Tuning a nanobody against a nucleotidyltransferase domain protein

The starting design was a nanobody of 112 residues, modelled with all three CDR loops resting on a nucleotidyltransferase domain-containing protein from an Anaerolineales bacterium.

Target sequence: MVAQPILDNIQRYIHALEQHGLSVSQVALFGSYASGQTNEWSDIDLIVISPSFDGSVSIEDVNLLWHTTLEVDNRIEPIACGQKQWQEDMVTPLLNVARREGIVIKPVAEPA

Starting nanobody: EVQLVESGGGLVQAGGSLRLSCVASGIDISFYYLAWYRQPPGNERDWVATIYRRYIYYADSVKGRFTVSRDNAKNTLYLQMNSLEPEDTATYYCWDFQLKIWGQGTLVTVSS

Folding the sequences together gives this model.
């Protein structure tokens, strides 16, 4: 079970990314907050899933993900992942862990 | 402009050890998901080990023998390989998950 303040910050992060022009299909929360073994210093580990990442991911894309954490919650640690990659890549260990043990969160329509 | 350069490969007797290095330029590796892959002669690339922040994963075939680590100050990823066997013979590649960039590889040959 993920605490509501964490879910709210994830939605704020998704919304901030969309305001910077990134279409976010969903995010996968993994690690401490997905397992429930958290403390006040725990990172919010997110896989950010976007069709924009299905081609290539640039340094600028990675910088956008990290820079946007400063606007919302600097505990957020993002990884870029393509939409097709999320659906089809069954060999990358972090993706498999996130699918098995993580929590998928889809954007809500209303801004925070 | 982003480059991953592997080194440390060579010829080693079975039971021996080698340490591979992957020096990155153009990125700060502390923010990136990095992996070691290997390609045995005449075969496809196989995943070996992954490191992202505090998350470290190993293929079953190398658990207990190989250790991945990084030195953020030197922007370098390492693979310590112990108890080497002839089936470990391969070209070893450093890879970045997000940018989908490969190094040029370093050849490891393990003789009987």
């Amino acid at each position: 079970m993920v605490a509501q303040p964490i879910l709210d910050n994830i939605q704020r992060y998704i919304h901030a990314l969309e305001q910077h022009g990134l279409s976010v299909s969903q995010v996968a929360l993994f690690g401490s907050y997905a397992s429930g073994q958290t403390n006040e210093w725990s990172d919010i580990d997110l896989i950010v899933i976007s069709p924009s990442f299905d081609g290539s991911v640039s340094i600028e894309d990675v910088n956008l993900l990290w820079h946007t954490t400063l606007e919302v919650d600097n505990r957020i640690e993002p990884i870029a992942c393509g939409q097709k990659q999320w659906q089809e890549d069954m060999v990358t260990p972090l993706l498999n862990v996130a699918r098995r043990e993580g929590i998928v969160i889809k954007p809500v329509a209303e801004p925070a | 402009e982003v480059q991953l350069v592997e080194s440390g490969g060579g010829l080693v007797q079975a039971g021996g050890s080698l340490r591979l290095s992957c020096v990155a330029s153009g990125i700060d590796i502390s923010f990136y998901y990095l992996a070691w892959y290997r390609q045995p002669p005449g075969n496809e690339r196989d995943w070996v080990a992954t490191i992202y922040r505090r998350y470290i994963y190993y293929a079953d075939s190398v658990k207990g023998r190989f250790t991945v680590s990084r030195d953020n100050a030197k922007n370098t990823l390492y693979l310590q390989m112990n108890s080497l066997e002839p089936e470990d013979t391969a070209t070893y590649y450093c890879w970045d998950f997000q940018l989908k960039i490969w190094g040029q590889g370093t050849l490891v040959t393990v003789s009987s």

Numbering runs sequentially along each chain rather than following an antibody scheme. In CDR1, Ile27, Phe31 and Tyr32 lay along a target helix bearing Ile59, Val62 and Trp66, while Tyr33 reached the target's Ile79, Thr92 and Leu94. CDR2 faced the target's acidic Asp43, Asp45 and Glu77 and a greasy patch around Pro93. In CDR3, Phe97 and Gln98 met the target strand carrying Ile79 and Ala80, and Leu99 touched the target's Ser58.

All structures and outcomes here were computed from predicted complexes, not measured. Each variant was built on the running best and compared with it.

As for R53V, the binder ended up with weaker predicted binding. Arg53 in CDR2 had formed a salt bridge with the target's Glu77. Valine still touched that glutamate but could not pair with its charge. The binder's Arg54 picked up a bridge to Glu77, which apparently did not make up the loss, so Arg53 stayed.

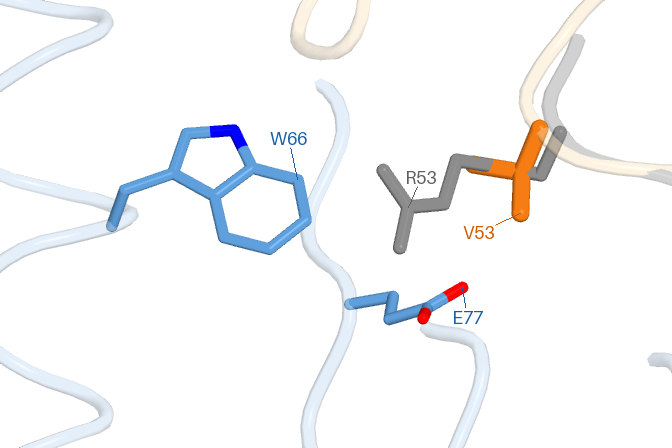
R53V near the target's Trp66 and Glu77, with the old side chain in gray, the new one in orange and target residues in blue. Dashes in these pictures mark polar contacts in a single prediction; the description keeps to bonds found in a majority of the models.

With F31W, the binder was expected to bind about equally well. Phe31 in CDR1 had rested on the target's Trp66, and the larger tryptophan also reached Val62 and Asn63 on the same helix. The added surface brought no clear benefit, and phenylalanine was kept.

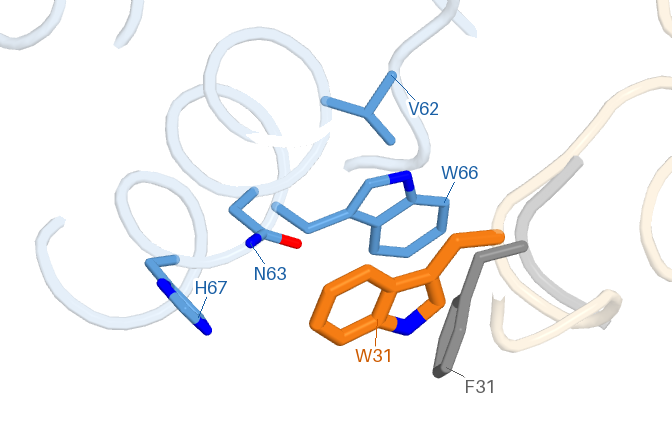
F31W beside the target's Val62, Asn63, Trp66 and His67.

In terms of predicted binding, Y32H+L99M made the binder far inferior to the running best. Tyr32 and Leu99 had sat against the target's Val62 and Ser58, where a loop runs into a helix. With both replaced, the complex could no longer be placed reliably, leaving no new contacts to interpret and no way to divide the blame.

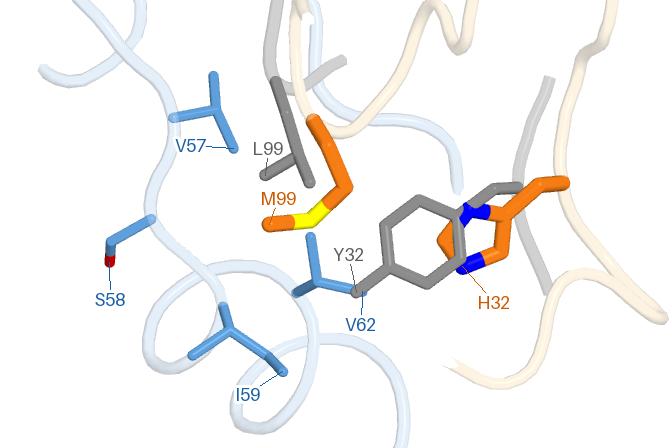
Y32H and L99M with the target's Val57, Ser58, Ile59 and Val62.

When it came to Y32R+L99I, modelled binding got much worse, again without a trustworthy arrangement of the two proteins. Arginine would bring a charge toward the target's nonpolar Val62, and isoleucine branches closer to the backbone than the leucine that had met Ser58. Either could have mattered. Both pairs were dropped.

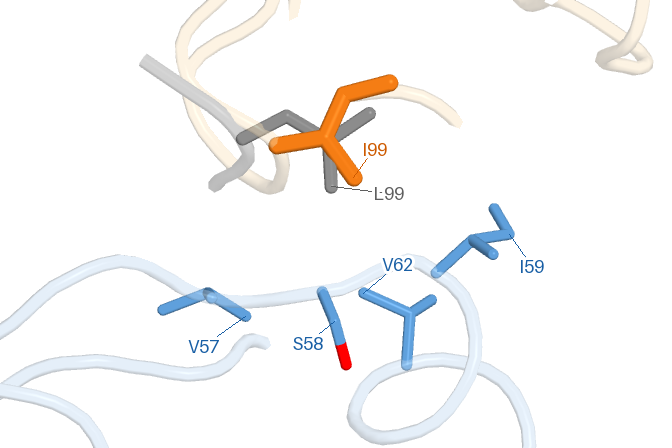
L99I near the target's Val57, Ser58, Ile59 and Val62.

Predicted binding under Y55D was roughly preserved. Tyr55 in CDR2 had covered the target's Phe30 and Gly31 and hydrogen-bonded to Asp45. Aspartate gave all that up and put a negative charge close to Asp45. The contacts did not explain why this cost so little, though the result suggested that the tyrosine was dispensable. The edit was not carried forward.

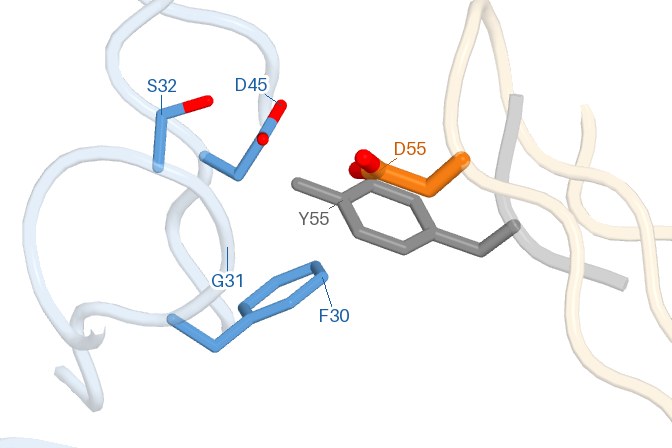
Y55D beside the target's Phe30, Gly31, Ser32 and Asp45.

The Y52W change helped predicted binding. Tyr52 in CDR2 had touched the target's Ile79 and made a hydrogen bond to the backbone of Pro78. Tryptophan lost that bond but spread across Phe30, Trp66, Pro78, Ile79 and Leu94. Its broad double ring probably filled this hydrophobic site more completely, and the variant became the running best.

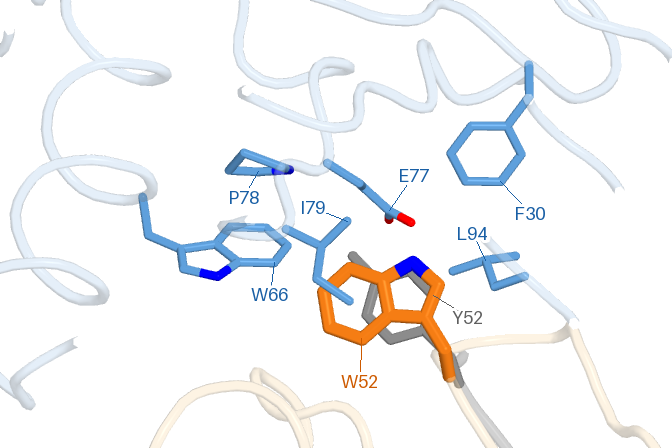
Y52W among the target's Phe30, Trp66, Glu77, Pro78, Ile79 and Leu94.

As for Y32H+Y57G, the binder ended up binding far worse in the prediction. His32 still met the target's Val62, but glycine left nothing to cover Pro93, Leu94 and Val97, where the CDR2 residue Tyr57 had been. The binder's Val2 also left Ile59 and its Tyr55 left Asp45, while Phe31 gained a backbone hydrogen bond to Trp66. The uncovered patch was a plausible cause, but neither edit was tested alone, and the pair was discarded.

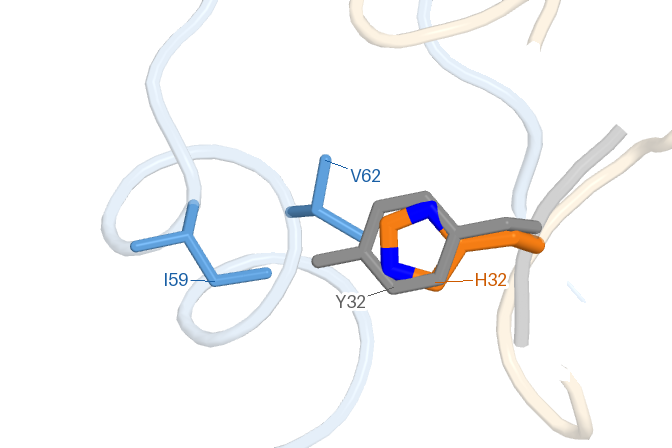
Y32H next to the target's Ile59 and Val62.

With F31L, the binder was predicted to hold the target about as well as before. Leucine lay against the target's Trp66, as phenylalanine had, and added a backbone hydrogen bond to it. Together with the earlier tryptophan, this suggested that position 31 accepted hydrophobic side chains of quite different sizes. Phe31 remained.

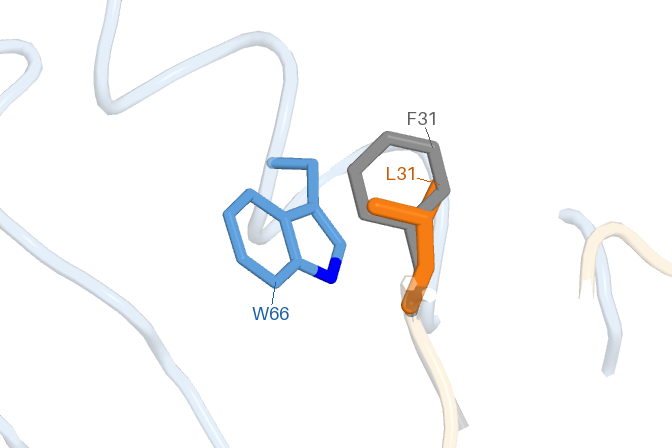
F31L against the target's Trp66.

In terms of expected binding, Y57L made the binder superior to the running best. Leucine covered the same target residues as tyrosine: Pro93, Leu94 and Val97. The binder's Tyr55 moved from Asp45 to Val97, and its Phe31 gained a backbone hydrogen bond to Trp66. A compact aliphatic side chain may have fitted this nonpolar patch more snugly, though those other shifts could also have contributed. Leu57 joined Trp52 in the running best.

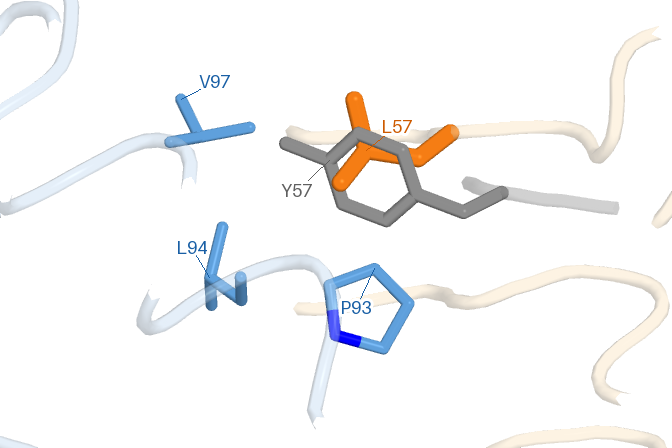
Y57L against the target's Pro93, Leu94 and Val97.

When it came to L99S, predicted binding got worse. Leu99 in CDR3 had leaned on the target's Ser58, whereas serine only grazed Val57. The binder's neighbouring Gln98 gained contact with Val57 but lost Ile79. Leucine's bulk may have both covered the target loop and helped position CDR3, so it was retained.

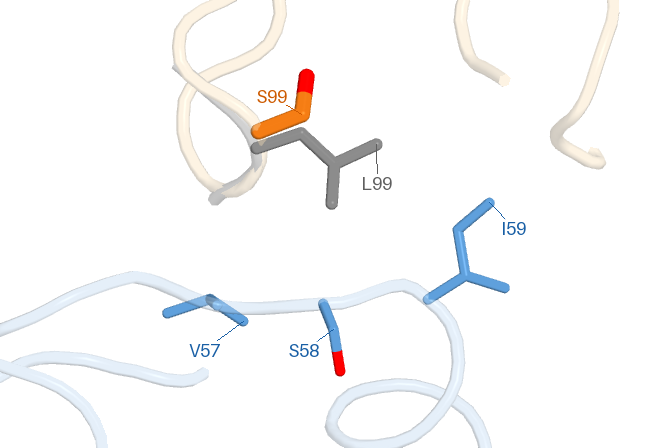
L99S near the target's Val57, Ser58 and Ile59.

Modelled binding under Y33N+Y55V was improved. Tyr33 in CDR1 had touched the target's Ile79, Thr92 and Leu94, with a hydrogen bond to the Leu94 backbone, while asparagine merely brushed Leu94. Val55 kept Phe30 but gave up the tyrosine's contacts with Leu94 and Val97. These losses did not explain the gain. Removing two large rings may have eased crowding around the binder's Trp52, but neither edit could be credited alone. Both entered the running best.

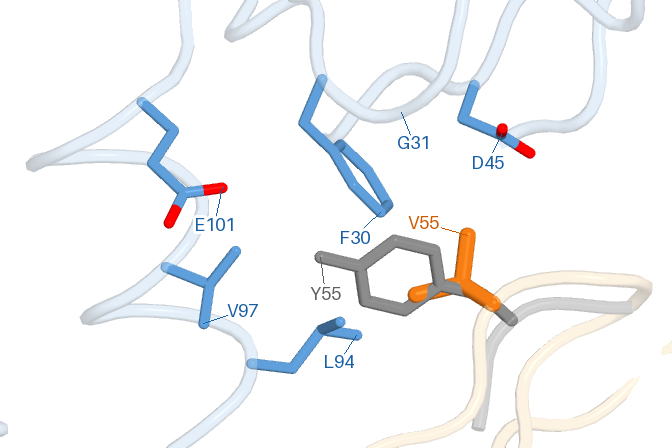
Y55V with the target's Phe30, Gly31, Asp45, Leu94, Val97 and Glu101.

The Y32W change hurt predicted binding. Tryptophan kept the tyrosine's contact with the target's Val62 and extended to Ile59, so the contacts alone did not account for the decline. The larger ring may have sat awkwardly against the helix, and Tyr32 stayed.

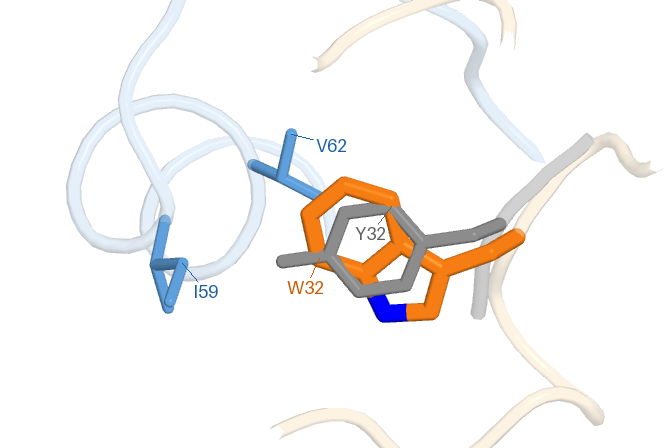
Y32W against the target's Ile59 and Val62.

As for W52F+L99R, the binder ended up with much poorer predicted binding. By then, Trp52 lay against the target's Phe30, Trp66, Glu77, Pro78 and Ile79 and donated a hydrogen bond to Asp45. Phenylalanine is smaller and lacks that donor, while arginine put a long, charged chain where Leu99 had met Ser58. No dependable binding geometry emerged, so the two effects could not be separated, and neither edit was kept.

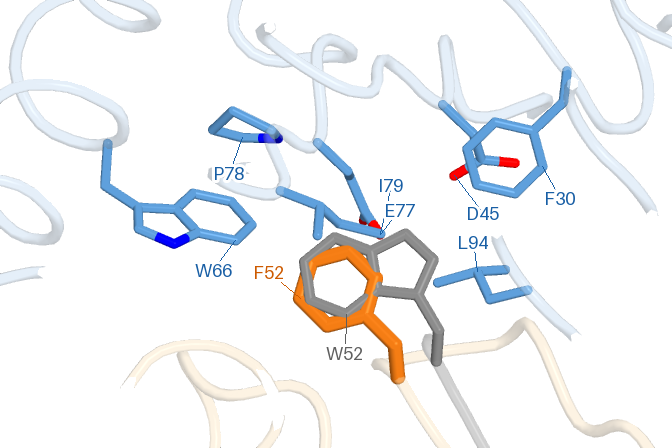
W52F among the target's Phe30, Asp45, Trp66, Glu77, Pro78, Ile79 and Leu94.

With W52M, the binder was expected to bind worse. Methionine touched only the target's Phe30 and Leu94, giving up most of the tryptophan's footprint and its bond to Asp45. The binder's Asn33, Arg53 and Arg54 gained contacts with Ile79, Glu77 and Asp43 respectively, but its Leu57 slipped off Pro93 and Leu94. A flexible hydrophobic chain seemed unable to replace the broad, rigid ring, so Trp52 remained.

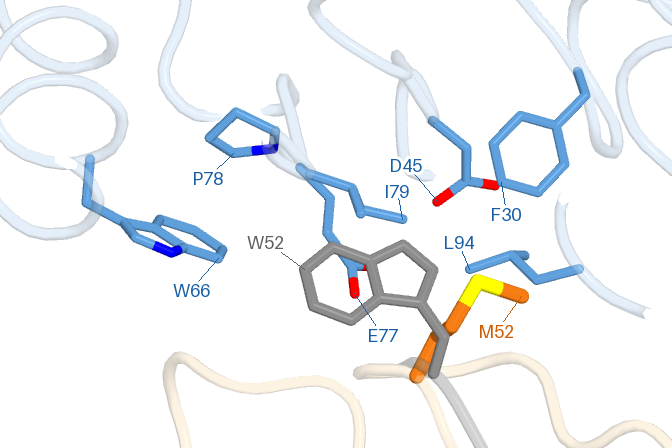
W52M among the target's Phe30, Asp45, Trp66, Glu77, Pro78, Ile79 and Leu94.

In terms of modelled binding, I27V+Q98R left the binder far below the running best. Ile27 in CDR1 had touched the target's Ile59, while Gln98 in CDR3 had lain along Ile79 and Ala80 and hydrogen-bonded to the Ala80 backbone. The variant's placement was too uncertain to read. Arginine might have been too long for that strand site, but the shortening at position 27 could not be ruled out. The pair was set aside.

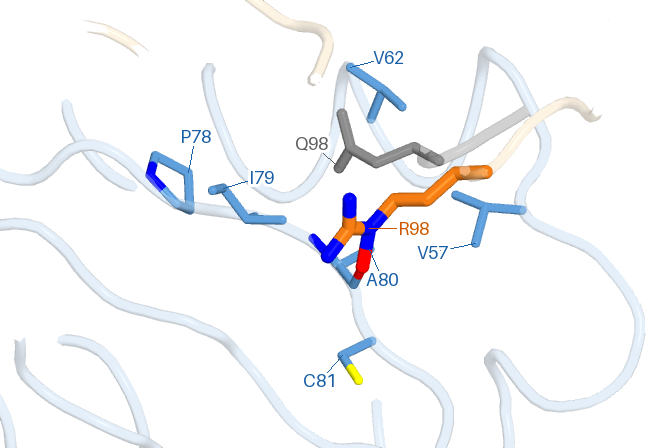
Q98R near the target's Val57, Val62, Pro78, Ile79, Ala80 and Cys81.

When it came to Y32E, predicted binding got much worse. Glutamate hardly reached the target's Val62, on which the tyrosine had rested. The binder's Leu99 shifted from Ser58 to Val57 and its Lys100 lost a hydrogen bond to Gln85, although Asn33 gained contact with Ile79 and Leu94. Swapping a ring for a charge beside this nonpolar surface probably unsettled CDR3 as well, and the edit was not adopted.

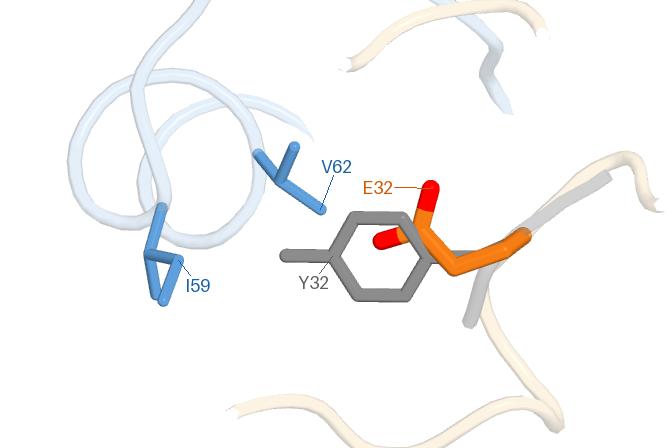
Y32E next to the target's Ile59 and Val62.

The best design overall carried Y33N+Y52W+Y55V+Y57L. Its interface was modelled with confidence, and it was predicted to bind far better than the start.

Final nanobody: EVQLVESGGGLVQAGGSLRLSCVASGIDISFYNLAWYRQPPGNERDWVATIWRRVILYADSVKGRFTVSRDNAKNTLYLQMNSLEPEDTATYYCWDFQLKIWGQGTLVTVSS

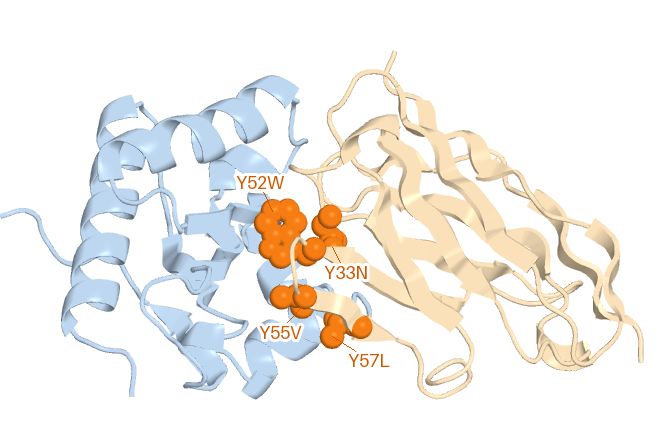
The whole final complex, with the target in pale blue, the binder in pale orange and side chains that differ from the start as orange spheres.

For this target, the predictions favored well-fitted hydrophobic side chains with positive charge facing the acidic residues. Binder position 52 did best with tryptophan, spanning the target's Phe30, Trp66 and Ile79. Position 57 preferred leucine over Pro93, Leu94 and Val97, and position 53 preferred arginine to valine opposite Glu77. Tyrosine suited position 32 against Val62, as leucine suited position 99 against Ser58. Position 31 tolerated several hydrophobic residues, and positions 33 and 55 did better when made smaller together. The binder's Ile27, Trp47, Arg54, Phe97, Gln98 and Lys100 also lined the final interface, though none was tested alone.

The predictions argued against glutamate or tryptophan at position 32, methionine at 52, serine at 99 and giving up the charge at 53. They also called for caution with glycine at 57 and arginine at 98 or 99, which appeared only in poorly performing pairs. Extra contact alone was an unreliable guide: tryptophan touched more of the target at positions 31, 32 and 52, yet improved predicted binding only at 52.